Changing a nanobody's loops against LolB

A methionine, with its long and flexible nonpolar side chain, lay on a strand of the target beneath the first binding loop of the starting nanobody. The target was LolB, an outer-membrane lipoprotein from Pseudomonadota. All structures and binding effects here were predicted by computation, and none was measured.

Target sequence: MSVRVESDRAETPPQAFAAGFELTGNAQTGELTLYTPLGTTAAALSWSAQTALMRTNGDVRSFASLDALIEQAVGTEIPVAALFAWLAGDDMRAAGWSADLSQRADGRLTARRTEPPPITELRLVLEK

Starting nanobody: QVQLVESGGGLVQAGGSLKVSCAASGRTFSFYGMAWFRQAPGKEREFVSGINTFGETNYADSVKGRFTISRDNTKNTVSLQMDSLKPEDTAVYYCAAGKGLGNRSPSPSSRDYWGQGTQVTVSS

The two are predicted to dock like this:
């Protein structure tokens, strides 16, 4: 999984973040684990109907919703319902976002938010 | 809510070194990306350095090689070691925290919480 945020200022460096991950479940219940390059757990996210938890650096925090949990992890609002639809091959609309599903059969998903700025790109590569 | 308090500012001669620190309280520090920004009189607040929750760093070109950012998630602190200081480094230095496990962004809009700042003055 990688998240890239483009800089709109020429004098400031762009930001990018990449991590190995395991994702199980769906928008109602599931788990997302993020890994360091060394293969250790960097963060563990879990959610169910009324719970959303993040564990990192030995600490645990609960969130009001899956959307809030994902926003904390990624640093920006993510259309979580659309993300799961895109992973299932459904080109669900999300305002300001576009998804490239052309590589989905190969386990690849790219989504870009162009509105609002800054331009944000989410890229997932799933292993078979 | 995260409250951020900077310390360690002061007066130092050009070529000298100084370490500023930021203590965080409130919600767990380990869930936030941290950064230092600075603002000189009559100028806009500018990015200095960032460090995400996993220790990956980012530096403005003007300080790269001279400044080192670090964080201690056990003590809930972020620090900036400033070496080879120049008069143009004179500014109020602000600690900032933002959502995003990978957040080391140079954008002020990526930060949800700000400290009150600590003055660093570099004399020639």
């Amino acid at each position: 999984m990688s998240v890239r945020v483009e800089s709109d200022r020429a004098e400031t460096p762009p930001q990018a973040f990449a991590a190995g991950f395991e994702l199980t479940g769906n928008a109602q219940t599931g788990e997302l684990t993020l890994y360091t390059p060394l293969g250790t757990t960097a963060a563990a996210l879990s959610w169910s109907a009324q719970t959303a938890l993040m564990r990192t650096n030995g600490d645990v925090r609960s969130f009001a919703s899956l959307d809030a949990l994902i926003e904390q992890a990624v640093g920006t609002e993510i259309p979580v319902a659309a993300l799961f639809a895109w992973l299932a091959g459904d080109d669900m609309r999300a305002a300001g976002w576009s998804a490239d599903l052309s590589q989905r059969a190969d386990g690849r998903l790219t989504a870009r938010r162009t509105e609002p700025p800054p331009i944000t790109e989410l890229r997932l590569v799933l292993e078979k | 809510q995260v409250q951020l308090v900077e310390s360690g500012g002061g007066l130092v001669q050009a070529g000298g070194s100084l370490k500023v620190s930021c203590a965080a309280s409130g919600r767990t520090f380990s869930f936030y990306g941290m950064a230092w920004f600075r603002q000189a009189p009559g100028k806009e607040r500018e990015f200095v350095s960032g460090i995400n929750t996993f220790g990956e760093t980012n530096y403005a070109d003007s300080v790269k090689g001279r400044f080192t950012i670090s964080r201690d998630n056990t003590k809930n602190t972020v620090s900036l070691q400033m070496d080879s200081l120049k008069p143009e480094d004179t500014a109020v230095y602000y600690c900032a925290a933002g959502k995003g496990l990978g957040n080391r962004s140079p954008s002020p809009s990526s930060r949800d919480y700000w400290g009150q700042g600590t003055q660093v003055t570099v004399s020639s």

Numbering runs sequentially along each chain, not by an antibody scheme. The methionine was target M54, which joined T56, D59, V60 and R61 under F31 of the binder's CDR1. In CDR2, binder F54 rested on target F17 and A42, while CDR3 reached the target helix at E71 to A73. Each mutant was made from the running best and compared with it.

The first mutant carried F54->I and R111->Y, and what it did to predicted binding was improve it. In CDR2, I54 kept the contacts with target F17 and A42 and added T36, so a branched aliphatic group may have fitted this patch better than a ring. Neither residue at CDR3 position 111 held a steady contact. Binder T53 gained a backbone hydrogen bond to target N57, while binder L101 left target M54. Both changes were carried forward.

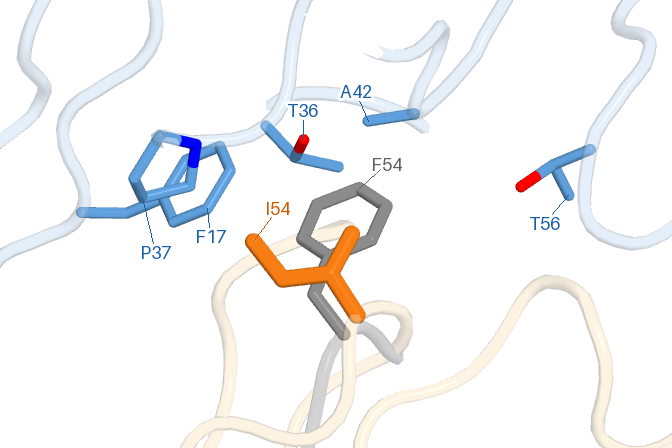
F54->I near target F17, T36 and A42, with the old side chain gray, the new one orange and target residues blue. In every panel, a dashed line is a polar contact in that particular model; a bond that most other predictions lack is treated as absent in the text.

With R27->Q and L101->V introduced, predicted affinity fell sharply. Binder R27 had sat near the like charge of target R61. L101, in CDR3, had lain against target A43 and A73, with a backbone-to-backbone hydrogen bond to A73. The mutant could not be placed reliably, so any relief of repulsion went unseen. Valine may have been too short to fill the leucine's space.

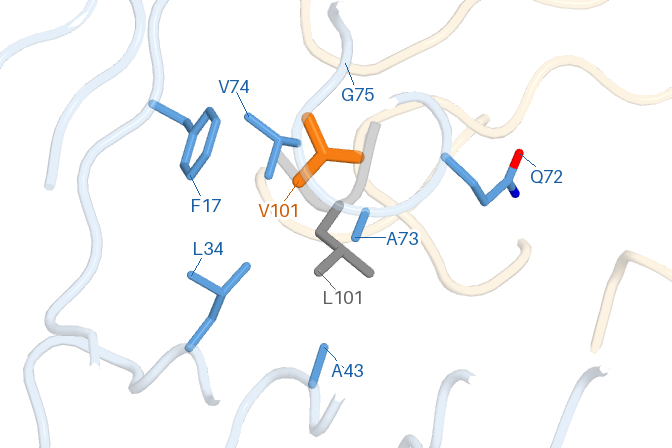
L101->V near target L34, A43 and A73.

Introduced into the running best, F31->Y and L101->V produced a large loss in predicted binding. Besides covering the target's M54 patch, binder F31 had made a backbone hydrogen bond to target Q72. No dependable pose emerged, and since L101->V was again present, the cost of tyrosine's hydroxyl could not be isolated.

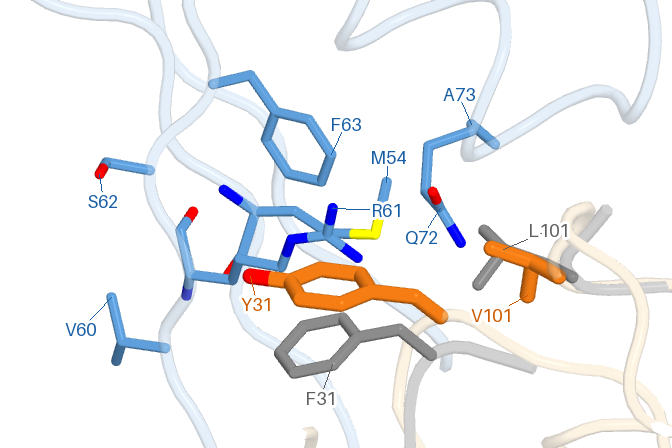
F31->Y and L101->V laid onto the earlier design's pose, with target M54, R61 and A73.

The computed consequence of L101->K and S105->A was greatly weakened binding. Binder S105, in CDR3, had no steady contact to lose, whereas lysine put a charge where leucine had met two target alanines. That mismatch seemed the likelier cause, although the binding mode was uncertain.

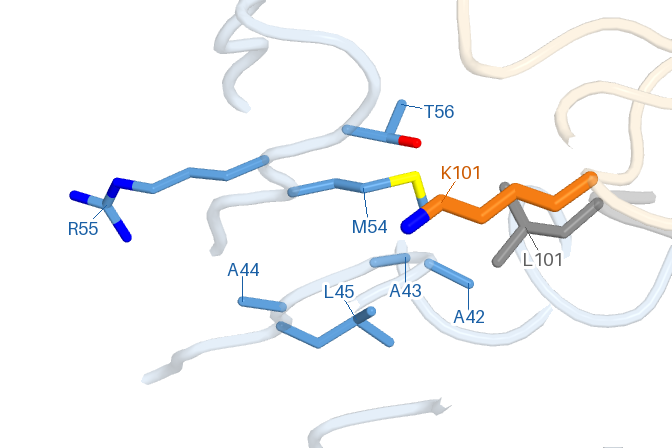
L101->K laid onto the earlier design's pose, near target A43, M54 and T56.

What F31->L with R104->E did to predicted binding was reduce it greatly. Binder R104 had not engaged the target steadily, and the mutant found no trustworthy placement. Leucine may have lacked the ring's breadth over target M54 to R61, though the charge reversal in CDR3 could also have mattered.

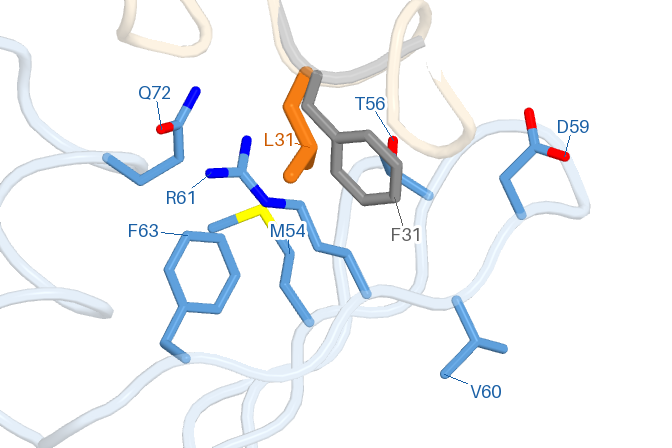
F31->L laid onto the earlier design's pose, near target M54, T56 and R61.

With Y32->N and S105->T introduced, modelled affinity dropped steeply. Binder Y32, in CDR1, had hydrogen-bonded to target R61. The shorter N32 only grazed target Q72, and T105 only grazed target T12. Binder T53 also lost its bond to target N57, and I54 left target A42, suggesting that the neighbouring loop had loosened.

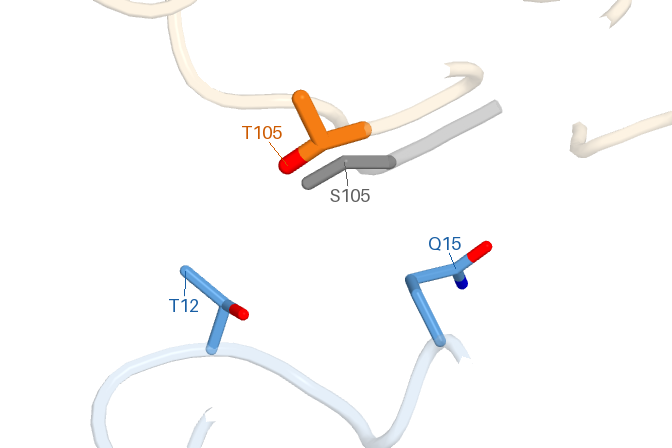
S105->T near target T12 and Q15.

In the running best, F31->R and S105->N produced a large predicted loss of binding, and the complex could not be modelled convincingly. Arginine would have brought a positive charge beside target R61 and onto the nonpolar M54, a plausible penalty. Binder S105 had offered no steady contact.

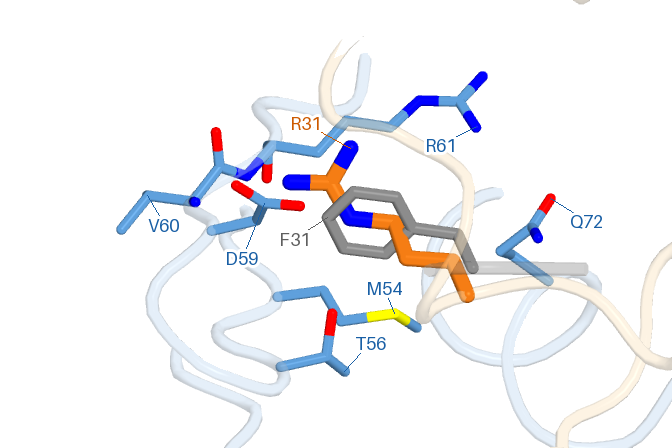
F31->R near target M54, D59 and R61.

The predicted consequence of I54->L and G102->F was strengthened binding. Binder G102, in CDR3, had scarcely reached target F17, whereas F102 lay against both F17 and A19, apparently covering unused nonpolar surface. L54 gave up target F17 but kept T36 and A42. Binder S30 and L101 gained contact with target N57 and T56 respectively, and binder S110 hydrogen-bonded to target Q15. Both changes entered the running best.

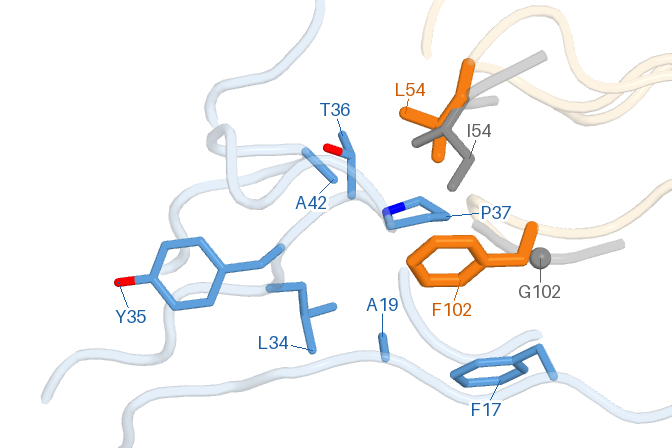
I54->L and G102->F near target F17, A19, T36 and A42.

What L101->F with F102->V did to computed binding was reduce it severely. Binder L101 had touched target A43, T56 and A73, and F102 had covered target F17 and A19. Enlarging one side chain while shrinking its neighbour left no credible pose, and either change could have been responsible.

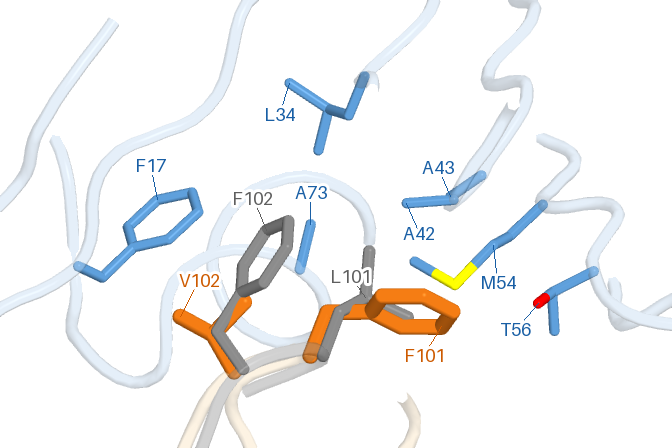
L101->F and F102->V near target F17, A43 and A73.

With F31->V and G100->Y introduced, predicted affinity fell a long way, and the binder's position was unresolved. Valine offered much less surface to the target's M54 patch. Binder G100 had bonded backbone to backbone with target Q72, a close approach that a tyrosine might have obstructed.

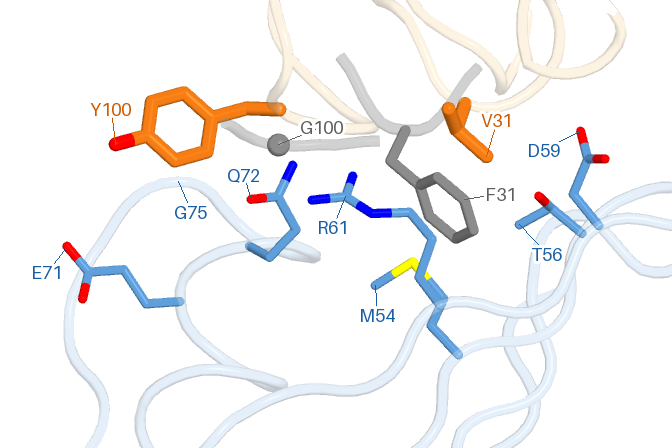
F31->V and G100->Y near target M54, E71 and Q72.

Introduced together, S105->G and S107->G produced no net change in predicted binding. These CDR3 serines had only brushed target Q15 and T12, and the glycines did much the same, so the hydroxyls seemed dispensable. The running best stayed as it was.

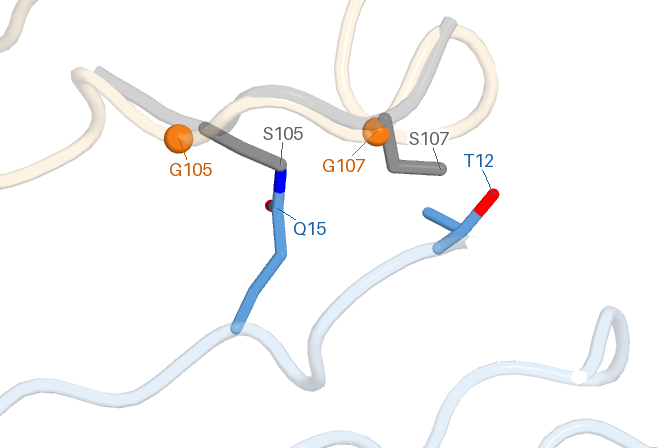
S105->G and S107->G near target T12 and Q15.

The modelled consequence of Y32->T and S107->N was weakened binding. Binder Y32 had bonded to target R61 and leaned on Q72, but T32 hardly met Q72. N107 settled against target T12, and contacts shifted around binder S30, F31 and L101. These gains and shifts apparently did not make up for the missing ring.

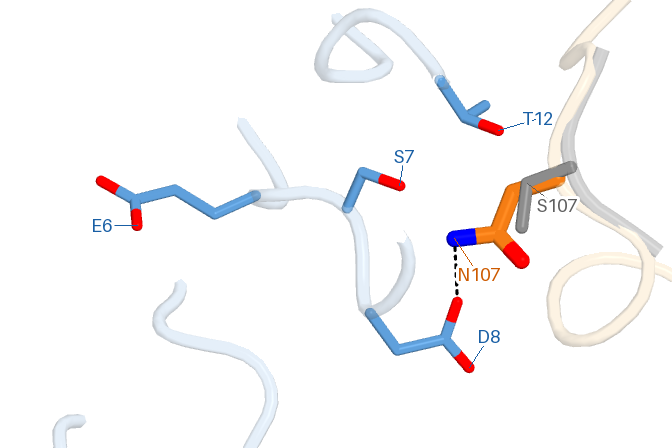
S107->N near target D8 and T12.

What F102->G with S107->G did to predicted binding was reduce it greatly. Binder G102 made a backbone hydrogen bond to target Q15 but left F17 and A19. Binder L54 moved from target T36 to F17, and L101 lost target A43 and T56. Because S107->G had been tolerated in an earlier pair, removal of the ring was the likely cause.

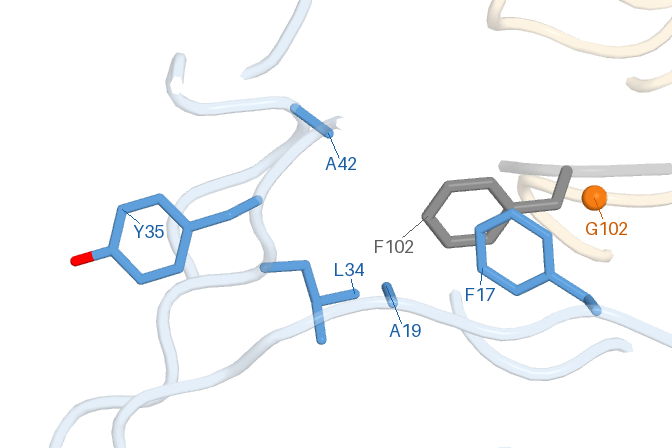
F102->G near target F17, A19 and A42.

With F31->L and Y32->K introduced, expected affinity declined sharply. Binder L31 kept target M54, T56 and R61 but not D59 or V60, and K32 hydrogen-bonded to target Q72 instead of R61. Binder R27 gained a backbone bond to target R61, but S30 and T53 lost their bonds to target N57. Without its two rings, CDR1 seemed to sit less well.

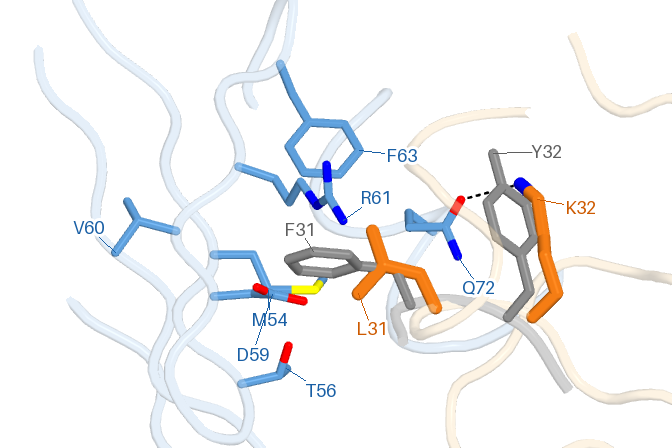
F31->L and Y32->K near target M54, R61 and Q72.

In the running best, R27->L and Y32->R produced a large loss in computed binding. Binder position 27 had no steady contact before or after. R32 lost the bond to target R61, which it may have repelled, and only skimmed Q72. Binder F31 shifted from target V60 toward F63 and Q72, and L101 lost target A43 and T56.

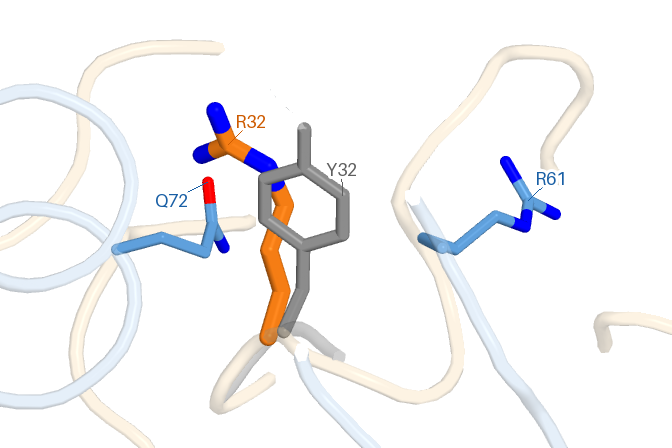
Y32->R near target R61 and Q72.

The predicted consequence of Y32->W and G33->A was stronger binding. Binder W32 rested against target Q72 without the hydrogen bond to R61, position 33 made no steady contact either way, and L101 lost target T56. The contacts alone did not explain the gain. The broader ring may have suited Q72, or alanine may have stiffened CDR1. Both changes were carried forward.

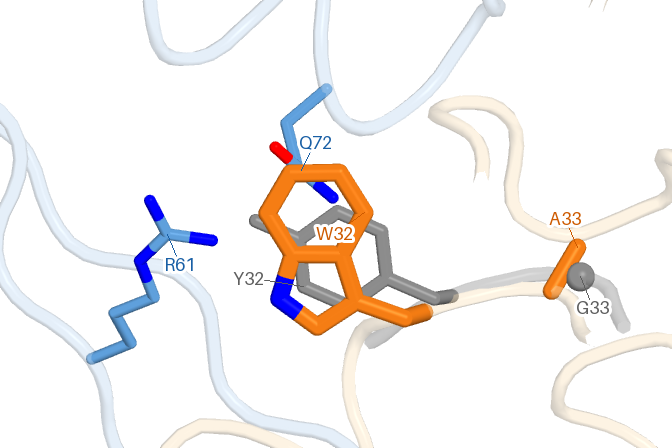
Y32->W and G33->A near target R61 and Q72.

What L54->Y with L101->F did to predicted binding was reduce it greatly. Binder Y54 kept target T36 but traded A42 for P37. F101 retained the leucine's contacts and added target A42, M54 and T56. The wider contact did not account for the loss, though the two rings may have crowded the space around A42.

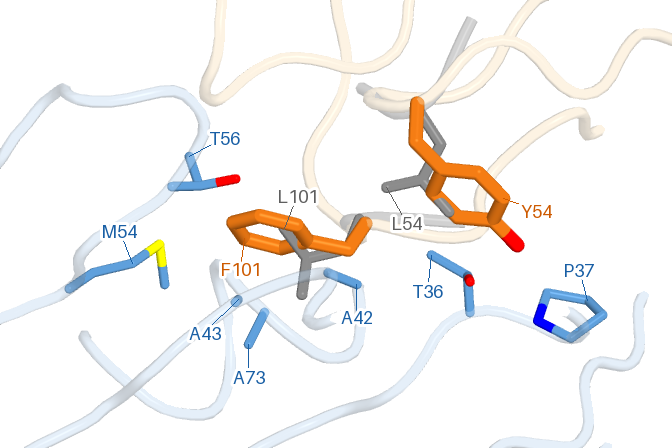
L54->Y and L101->F near target T36, P37, A42 and A73.

The overall best therefore carried Y32->W, G33->A, F54->L, G102->F and R111->Y. Its predicted binding was far better than that of the start, and its interface was modelled with confidence.

Final nanobody: QVQLVESGGGLVQAGGSLKVSCAASGRTFSFWAMAWFRQAPGKEREFVSGINTLGETNYADSVKGRFTISRDNTKNTVSLQMDSLKPEDTAVYYCAAGKGLFNRSPSPSSYDYWGQGTQVTVSS

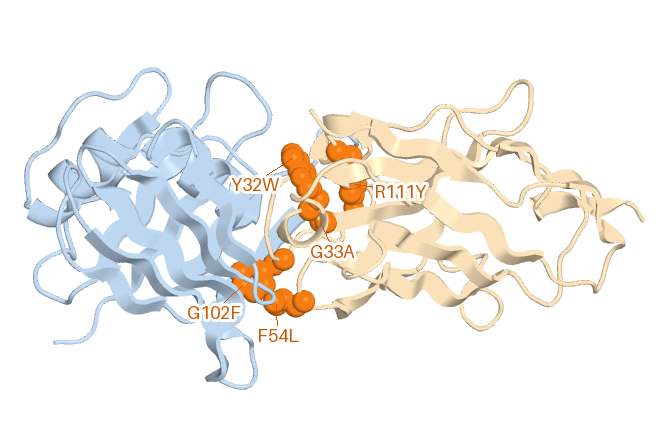
The final complex, with the target pale blue, the binder pale orange and side chains that differ from the start as orange spheres.

Against this target, the predictions favored phenylalanine at binder 31 over the M54 patch, leucine at 101 against target A43 and A73, and phenylalanine at 102 over target F17 and A19. They also favored an aromatic ring at binder 32 beside target Q72, where the bond to R61 was dispensable, and an aliphatic side chain at 54 against target T36 and A42. Polar contacts framed these: binder S30 and T53 bonded to target N57, K99 formed a salt bridge with target E71, and the backbone of G100 and L101 paired with target Q72 and A73.

The predictions disfavored mutants that replaced F31 or L101, even conservatively, put a small or positively charged residue at 32, or removed the ring at 102. Binder 105 and 107 appeared more forgiving. Since changes always came in pairs, each single-position preference remained an inference.